# Editing a minibinder against a DUF6883 domain-containing protein

Target, a DUF6883 domain-containing protein from Rubrobacteraceae: MSTPGNPKPLPPAGWFASGEIDRRKFDEYLLSPTHPEGKHKLRLWESIFGIGVGNGARLEQLIRNQVGGGVVSERAPREDTRRFGVLIEDFEGPSGRGPVLTAWASDHGDYRELKPRLVTALPVVK

Starting binder, 63 residues: YYSKEQLERVSSWSEESYGELLKYFEKVESGEITPSFYEGNPKDETKEFLENMKKLYEEVKNL

The two are predicted to dock like this:
């Protein structure tokens, strides 16, 4: 239970491993060759890690298995949501390793009573 | 850190993709298009991605 004057605690990285991940996010956006922004994220996933079209289930599994070892940060909130980044500094993919940022949102409230949902994920330069 | 092999695979398309993203971002900023599959402020997220791609493009130029 939070008290007045104390900042809300930062969720542990393990909280994100059981978060909500909509498979359509991969098929229609992150690994989509036709989404106007997502197609460029697909190029990153393919070139850096060997994860391409049709690999949504694989990418979900890789994120869930590895996000618990990531570095959690909280970003500026939106009106209805808390926003988080979880940086997986040494993400292991089929064709290589390197930093992956996963971005998550949650309703406002105590994280222990809520689930985060995946917003995006991409290879990044720190 | 990414390996040289990983960055070389990016270098084959990074300039083209960065150019396309610049045009896409201009359309998002003007309101001509509204990005899908986002929560929060789509303009901020598209700008952040453009900055990540710029960093990658700069990194691969020095290979």
């Amino acid at each position: 239970m939070s008290t007045p004057g104390n900042p809300k605690p930062l969720p542990p990285a393990g909280w994100f491993a059981s978060g909500e991940i909509d498979r359509r996010k991969f098929d229609e956006y992150l690994l989509s060759p036709t989404h106007p922004e997502g197609k460029h994220k697909l190029r990153l996933w393919e070139s850096i890690f060997g994860i391409g079209v049709g690999n949504g289930a694989r990418l979900e599994q890789l994120i869930r298995n590895q996000v618990g070892g990531g570095v959690v940060s909280e970003r500026a909130p939106r009106e209805d949501t808390r926003r988080f980044g979880v940086l997986i500094e040494d993400f292991e993919g089929p064709s290589g390793r390197g930093p992956v940022l996963t971005a998550w949102a949650s309703d406002h409230g105590d994280y222990r009573e809520l689930k985060p949902r995946l917003v995006t994920a991409l290879p990044v330069v720190k | 850190y990414y390996s040289k092999e990983q960055l070389e695979r990016v270098s084959s398309w990074s300039e083209e993709s960065y150019g396309e993203l610049l045009k896409y971002f201009e359309k998002v900023e003007s309101g001509e298009i509204t990005p899908s599959f986002y929560e929060g402020n789509p303009k901020d997220e598209t700008k952040e991605f453009l900055e990540n791609m710029k960093k990658l493009y700069e990194e691969v130029k020095n290979l």

The binder meets the target with two helices and the loop between them. Its first helix follows target H40, R43, L44, S47 and I48, its loop lies by target K25, Y29 and R117, and its second helix runs from target E37 to L122–V125.

All structures and effects here are computed, with no experimental confirmation. Each variant is made from the best design so far, and its edits carry forward only if predicted binding improves.

## 1. G40D

Binder G40, in the loop, only grazes target R78. Adding G40D should make binding tighter, and the edit is kept.

D40 forms a backbone hydrogen bond with target R78 and takes over from binder E39 in a salt bridge to target R117. An acid likely suits this arginine-rich patch.

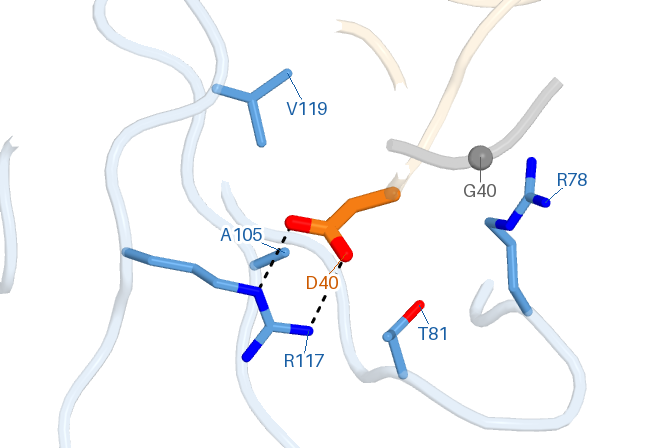
G40D near target R78 and R117, with the old side chain gray, the new one orange and target residues blue. Each close-up shows one of several predicted models, with close polar atoms joined by dashes; the discussion ignores those that don't recur across predictions.

## 2. S17D, Y38P, E59L

Binder S17 hydrogen-bonds to target H40 and R43, Y38 to target Y29, E37 and K41, and E59 skims target V125. The predicted effect of these edits is strongly unfavorable.

D17 pairs with target R43 and L59 rests on target V125, but P38 loses the tyrosine's bonds and binder W13 leaves target L44 and S47. The loss cannot be assigned to one edit.

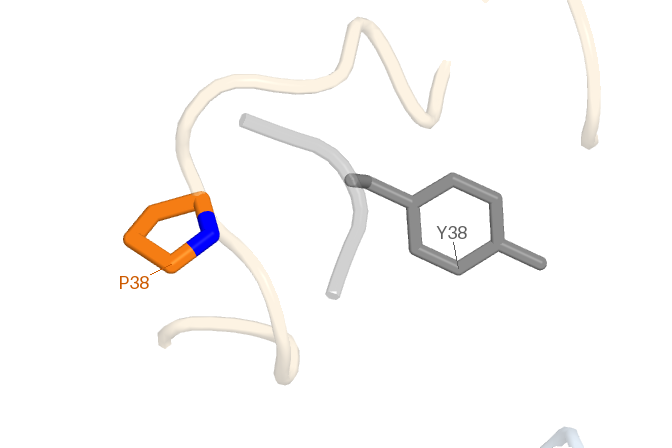
Y38P, with the old binder overlaid on the new pose and no target residue close enough to draw.

## 3. N41D, T46L, N52D

Binder N41 touches target R83, T46 hydrogen-bonds to target E37, and N52 to the backbone of target P123 and V125. This variant and the best design so far are expected to bind about equally.

D41 gains a salt bridge to target R78, while L46 and D52 give up their hydrogen bonds. Gains and losses may cancel.

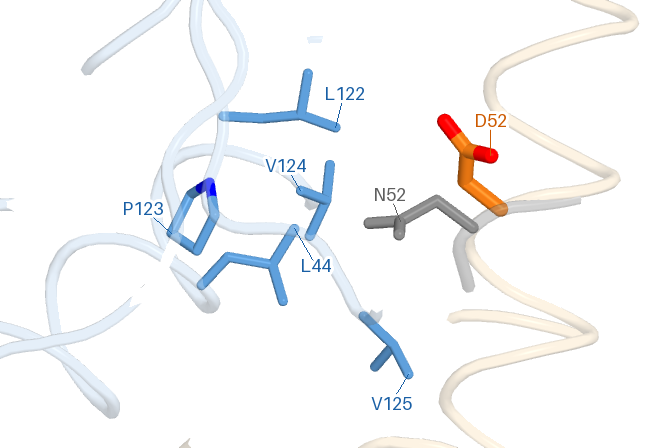
N52D beside target L122, P123, V124 and V125.

## 4. W13D, N41Y, N52W

Binder W13 lies across target R43, L44 and S47, hydrogen-bonding to the serine. N41 touches target R83, and N52 bonds to the target backbone at P123 and V125. After these edits, the model shows a large loss in affinity.

D13 keeps only a salt bridge to target R43, and Y41 makes little contact. W52 covers target L122, V124 and V125 without the backbone bonds. Binder Q6 also slips off target I48, so the cost may be spread across both helices.

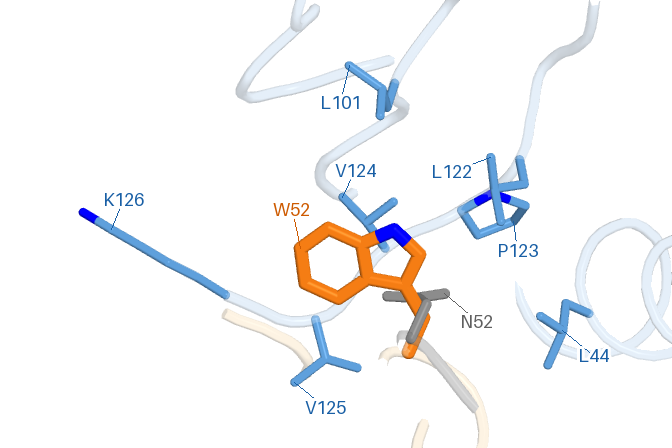
N52W against target L122, V124 and V125.

## 5. S17D, L21F

Binder S17 bonds to target H40 and R43, and L21 leans on that same histidine. Adding these edits should make binding much weaker.

D17 pairs with target R43 but leaves H40, as does binder E20, while F21 stays against it. Changing two neighbors of the histidine may disturb the fit around it.

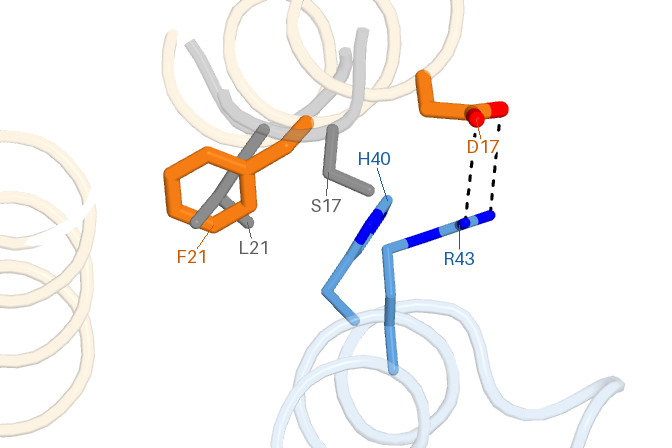
S17D and L21F by target H40 and R43, with the old binder overlaid on the new pose.

## 6. S17Q, E45I

Binder S17 bonds to target H40 and R43, while E45 makes a salt bridge to target R75 and touches V119. The computed verdict on this pair is strongly unfavorable.

Q17 rests on target R43 without the serine's hydrogen bonds, and I45 has no charge to offer target R75. Either change could contribute.

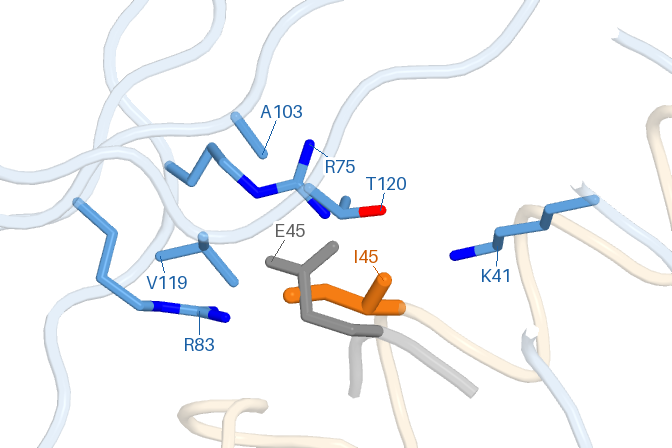
E45I near target R75, R83, V119 and T120.

## 7. W13Q

Binder W13 spreads its ring over target R43, L44 and S47. Against the best design so far, W13Q is predicted to bind far more weakly.

Q13 hardly reaches target R43, and binder S17 no longer nestles against target H40. Glutamine may fit poorly here, though the contacts alone do not establish why.

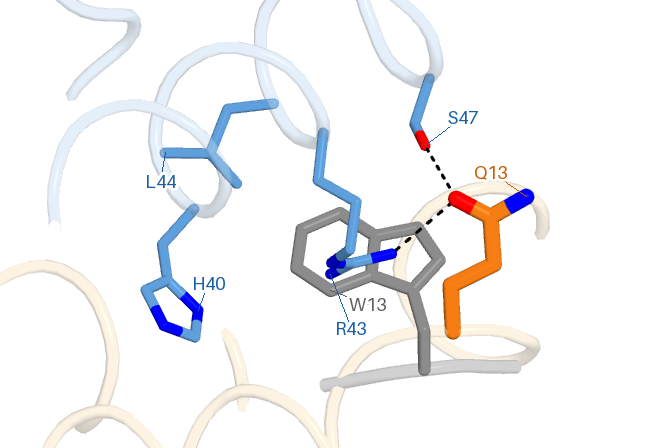
W13Q facing target H40, R43, L44 and S47.

## 8. W13G

This edit removes the same tryptophan side chain, which covers target R43, L44 and S47. After W13G, predicted affinity is about level with the best design so far.

G13 loses much the same contacts as Q13, and in both variants binder R9 gains bonds to the backbone of target I48 and S95. The contacts do not explain the difference, and losing the ring cannot by itself account for the glutamine result.

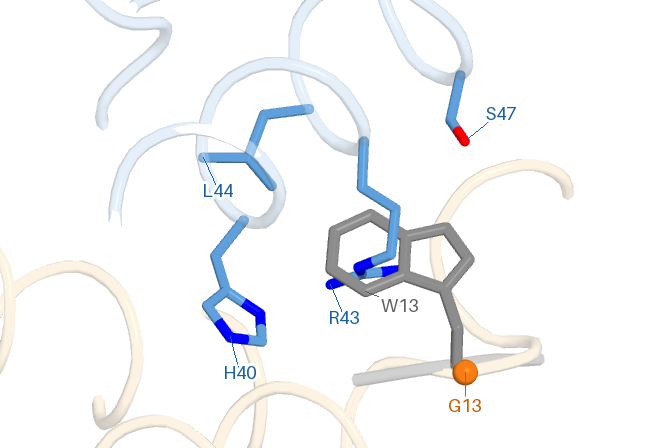
W13G facing target H40, R43, L44 and S47.

## 9. T46R

Binder T46 hydrogen-bonds to target E37. Adding T46R should make little difference to predicted binding.

R46 only brushes target E37 and forms no salt bridge despite the opposite charge. As with T46L, the threonine's bond appears dispensable.

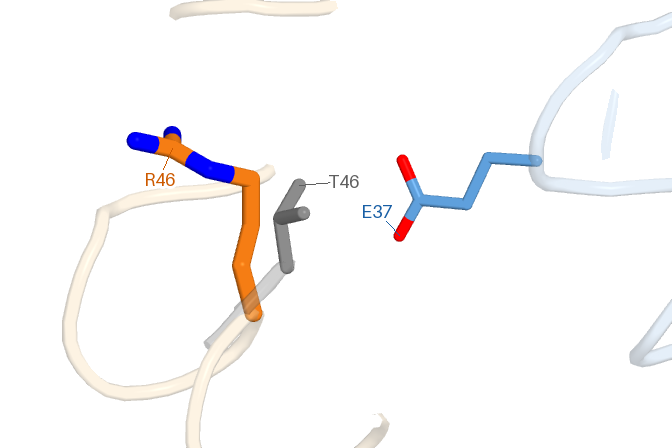
T46R beside target E37.

## 10. S14I, F25Y, L56F

Binder S14 and F25 make no lasting contact with the target, and L56 touches only target V125. The prediction for these edits is favorable, and all three are kept.

I14 and Y25 stay off the interface, while F56 reaches target L44, I48, P123, V124 and V125. The ring filling this hydrophobic patch is the likeliest reason, although this variant does not isolate it.

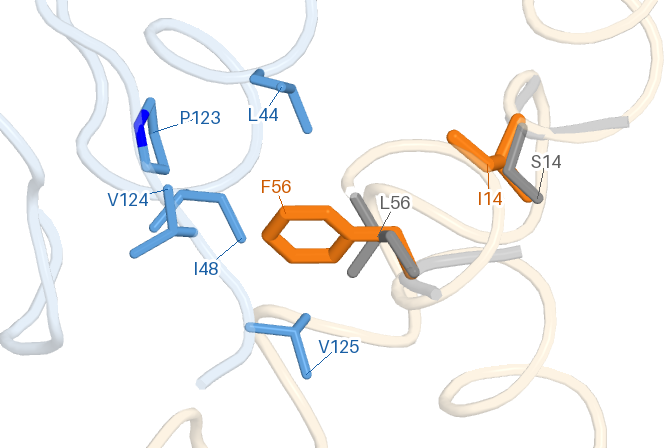
L56F and S14I, with target L44, I48, P123, V124 and V125.

## 11. S17D, N41V, E45D

Binder S17 now bonds to target H40 alone, N41 has no stable partner, and E45 bridges target R75 and R83. This variant is modelled to bind about as well as the best design so far.

D17 keeps the bond to target H40 and adds a salt bridge to R43. V41 makes only glancing contacts, and the shorter D45 holds just target R75. Aspartate at 17 can evidently be tolerated in this setting.

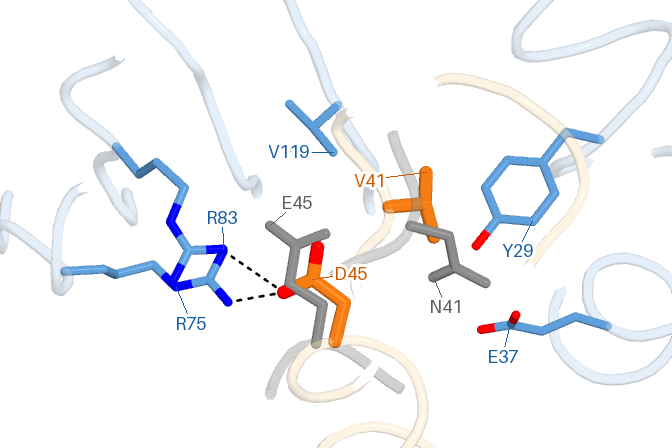
E45D and N41V near target Y29, E37, R75, R83 and V119.

## 12. E39I, E45N

Binder E39 has no consistent target contact, and E45 pairs with target R75 and R83. After these edits, the binder is expected to show roughly unchanged affinity.

I39 settles against target Y29, and N45 loses the salt bridges. Either those bridges matter little or the new contacts offset them.

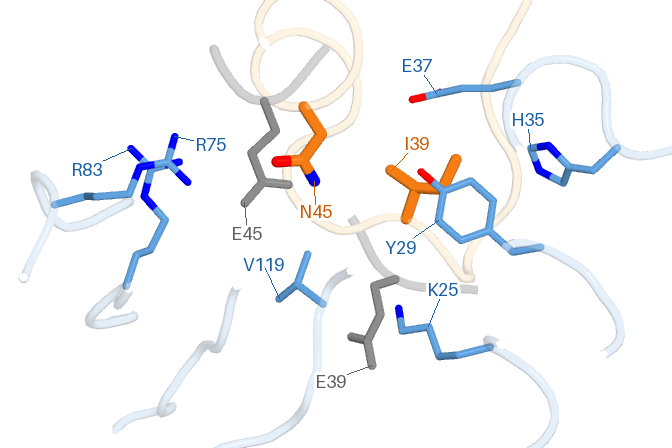
E39I and E45N near target Y29, E37, R75 and V119.

## 13. F37W, E48I, F56E

Binder F37 grazes target Y29, E48 pairs with target R75, and F56 fills the patch between target L44, I48 and P123–V125. Adding these edits should make binding weaker.

W37 spreads over target D22, R24, K25 and Y29, but I48 in the binder loses the salt bridge and E56 retains only target L44 and V125. The wider loop contact apparently fails to compensate.

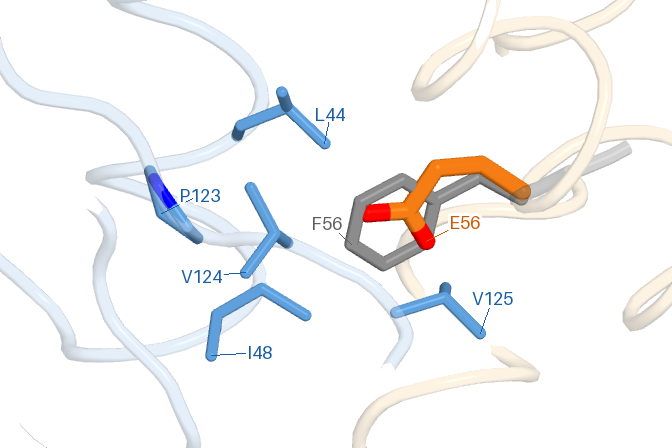
F56E by target L44, I48, P123, V124 and V125.

## 14. F56E

Binder F56, seated on target L44, I48 and P123–V125, is now changed alone. The computed effect is strongly unfavorable.

E56 touches only target V125, and binder W13 shifts from target S47 toward H40. A carboxylate likely cannot replace a ring on this nonpolar surface, which supports a role for F56 in variant 10.

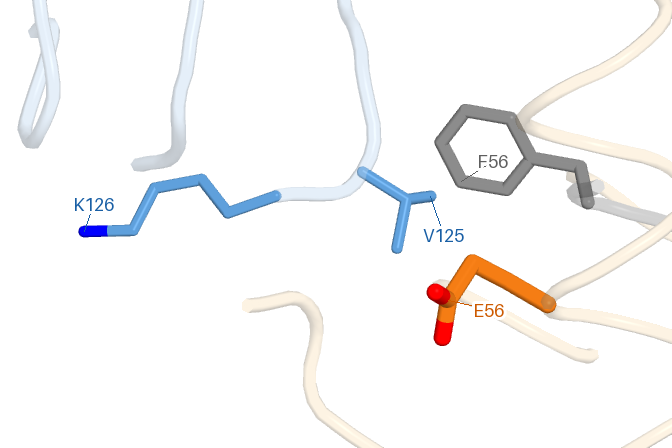
F56E near target V125 and K126, with the old binder overlaid on the new pose.

## 15. E29K, Y38P

Binder E29 is away from the interface, and Y38 now touches only target R24. This variant is predicted to bind more tightly than the best design so far, and both edits are kept.

K29 makes no lasting target contact, while P38 sits on target Y29. Binder F37 gains contact with target K25 and a backbone bond to target H35. Proline may settle the loop now that the tyrosine hydrogen bonds it displaced in variant 2 are already gone, but neither edit is tested alone.

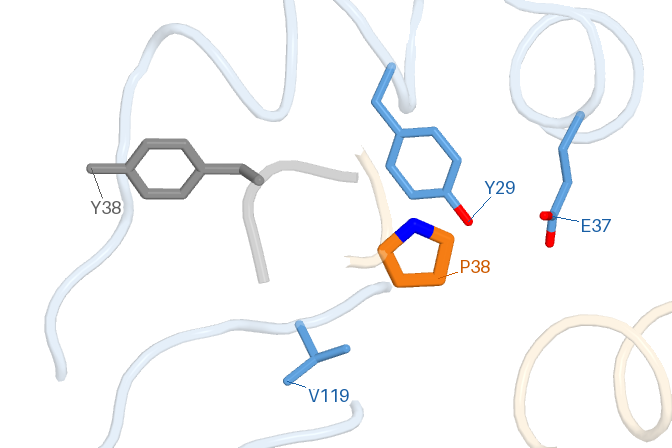
Y38P near target Y29, E37 and V119, with the old binder overlaid on the new pose.

## 16. S12P, N41V

Binder S12 has no regular target partner, and N41 rests on target R78. After these edits, modelled affinity stays about the same.

P12 remains off the interface. V41 moves onto target Y29 as binder F37 leaves it, suggesting that the loop merely trades contacts.

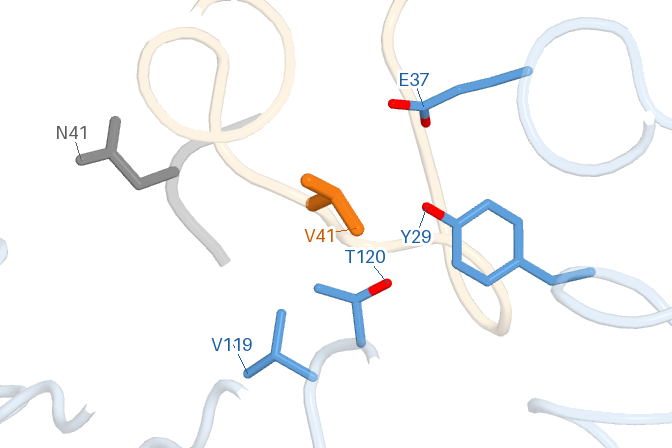
N41V near target Y29, E37, V119 and T120, with the old binder overlaid on the new pose.

## 17. L21F

Binder L21 lies against target E37 and H40. Adding L21F should make binding weaker.

F21 touches the same residues, but binder S17 eases away from target H40 and P38 leaves target Y29. The ring is probably too bulky for this spot, which also fits variant 5.

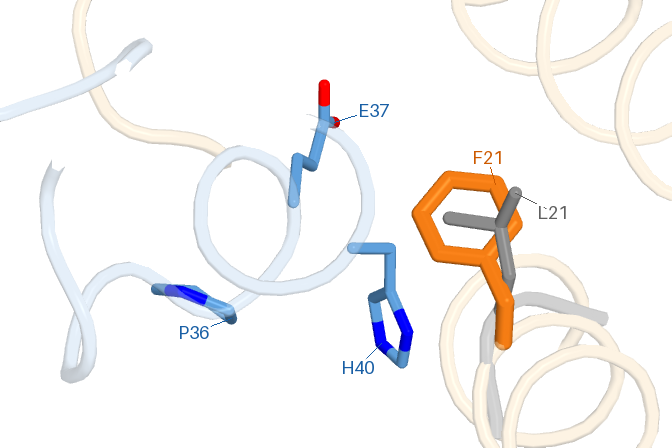
L21F beside target P36, E37 and H40.

## 18. K55R

Binder K55 leans on target V125. The predicted effect of K55R is neutral.

R55 makes the same contact, likely because both side chains offer the valine a similar aliphatic stem.

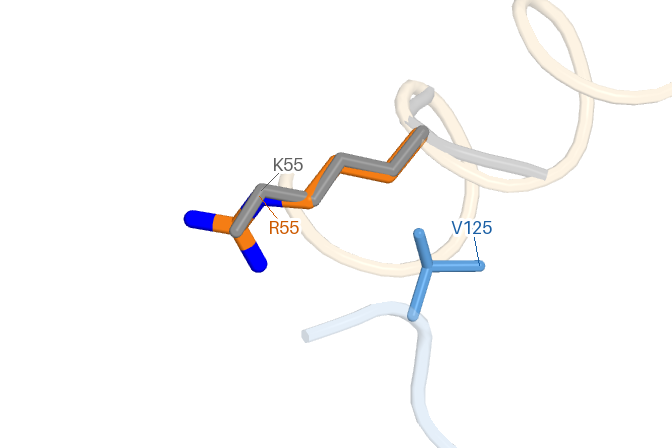
K55R beside target V125.

## 19. S17D, L21F, E59L

Binder S17 bonds to target H40, L21 contacts target E37 and H40, and E59 touches target V125. Compared with the best design so far, this variant is expected to bind more weakly.

D17 adds a salt bridge to target R43, and F21 and L59 keep their partners. The loop loses contacts with target Y29 and H35, as in variant 17, so L21F may be enough to explain the decline.

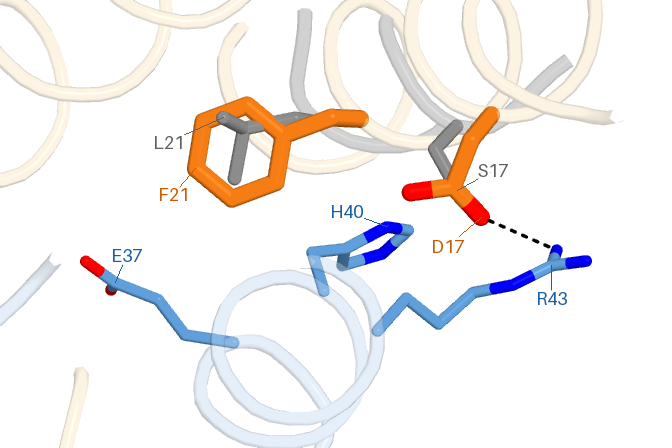
S17D and L21F near target E37, H40 and R43.

## The final design

The best design overall is variant 15, which carries S14I, F25Y, E29K, Y38P, G40D and L56F. Its modelled interface is confident, and it is predicted to bind far better than the start.

Final binder: YYSKEQLERVSSWIEESYGELLKYYEKVKSGEITPSFPEDNPKDETKEFLENMKKFYEEVKNL

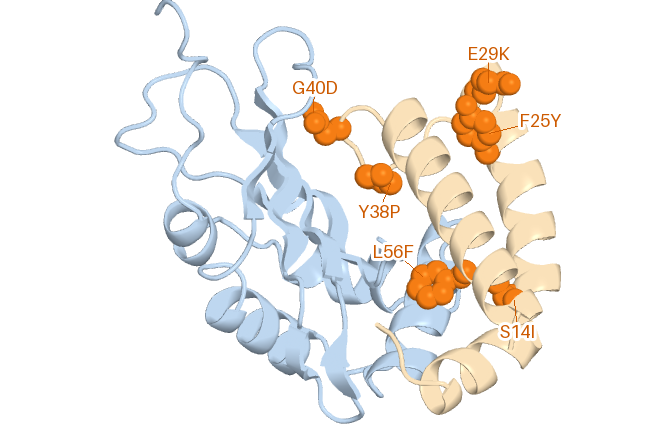
The final complex, with the target pale blue, the binder pale orange and side chains that differ from the start as orange spheres.

## What this target wants

The predictions favor an aromatic ring at binder 56 over target L44, I48 and P123–V125, and an acid at binder 40 beside target R117. Around target H40 they favor a small hydrogen-bonding residue at binder 17 and leucine at 21. Proline at binder 38 suits target Y29 in the final loop, though its benefit is not isolated.

Binder Y2, Q6 and V10 around target I48, and F49 across target E37, H40, K41, L44 and L122, also carry the modelled interface but are never edited. Binder W13 makes broad contacts, yet glycine is tolerated there. Binder positions 41, 45, 46 and 55 each accept some substitutions.

The predictions argue against glutamate at binder 56, phenylalanine at 21 and glutamine at 13. They also give little reason to chase a salt bridge to target R43, since no variant with aspartate at binder 13 or 17 improves predicted binding.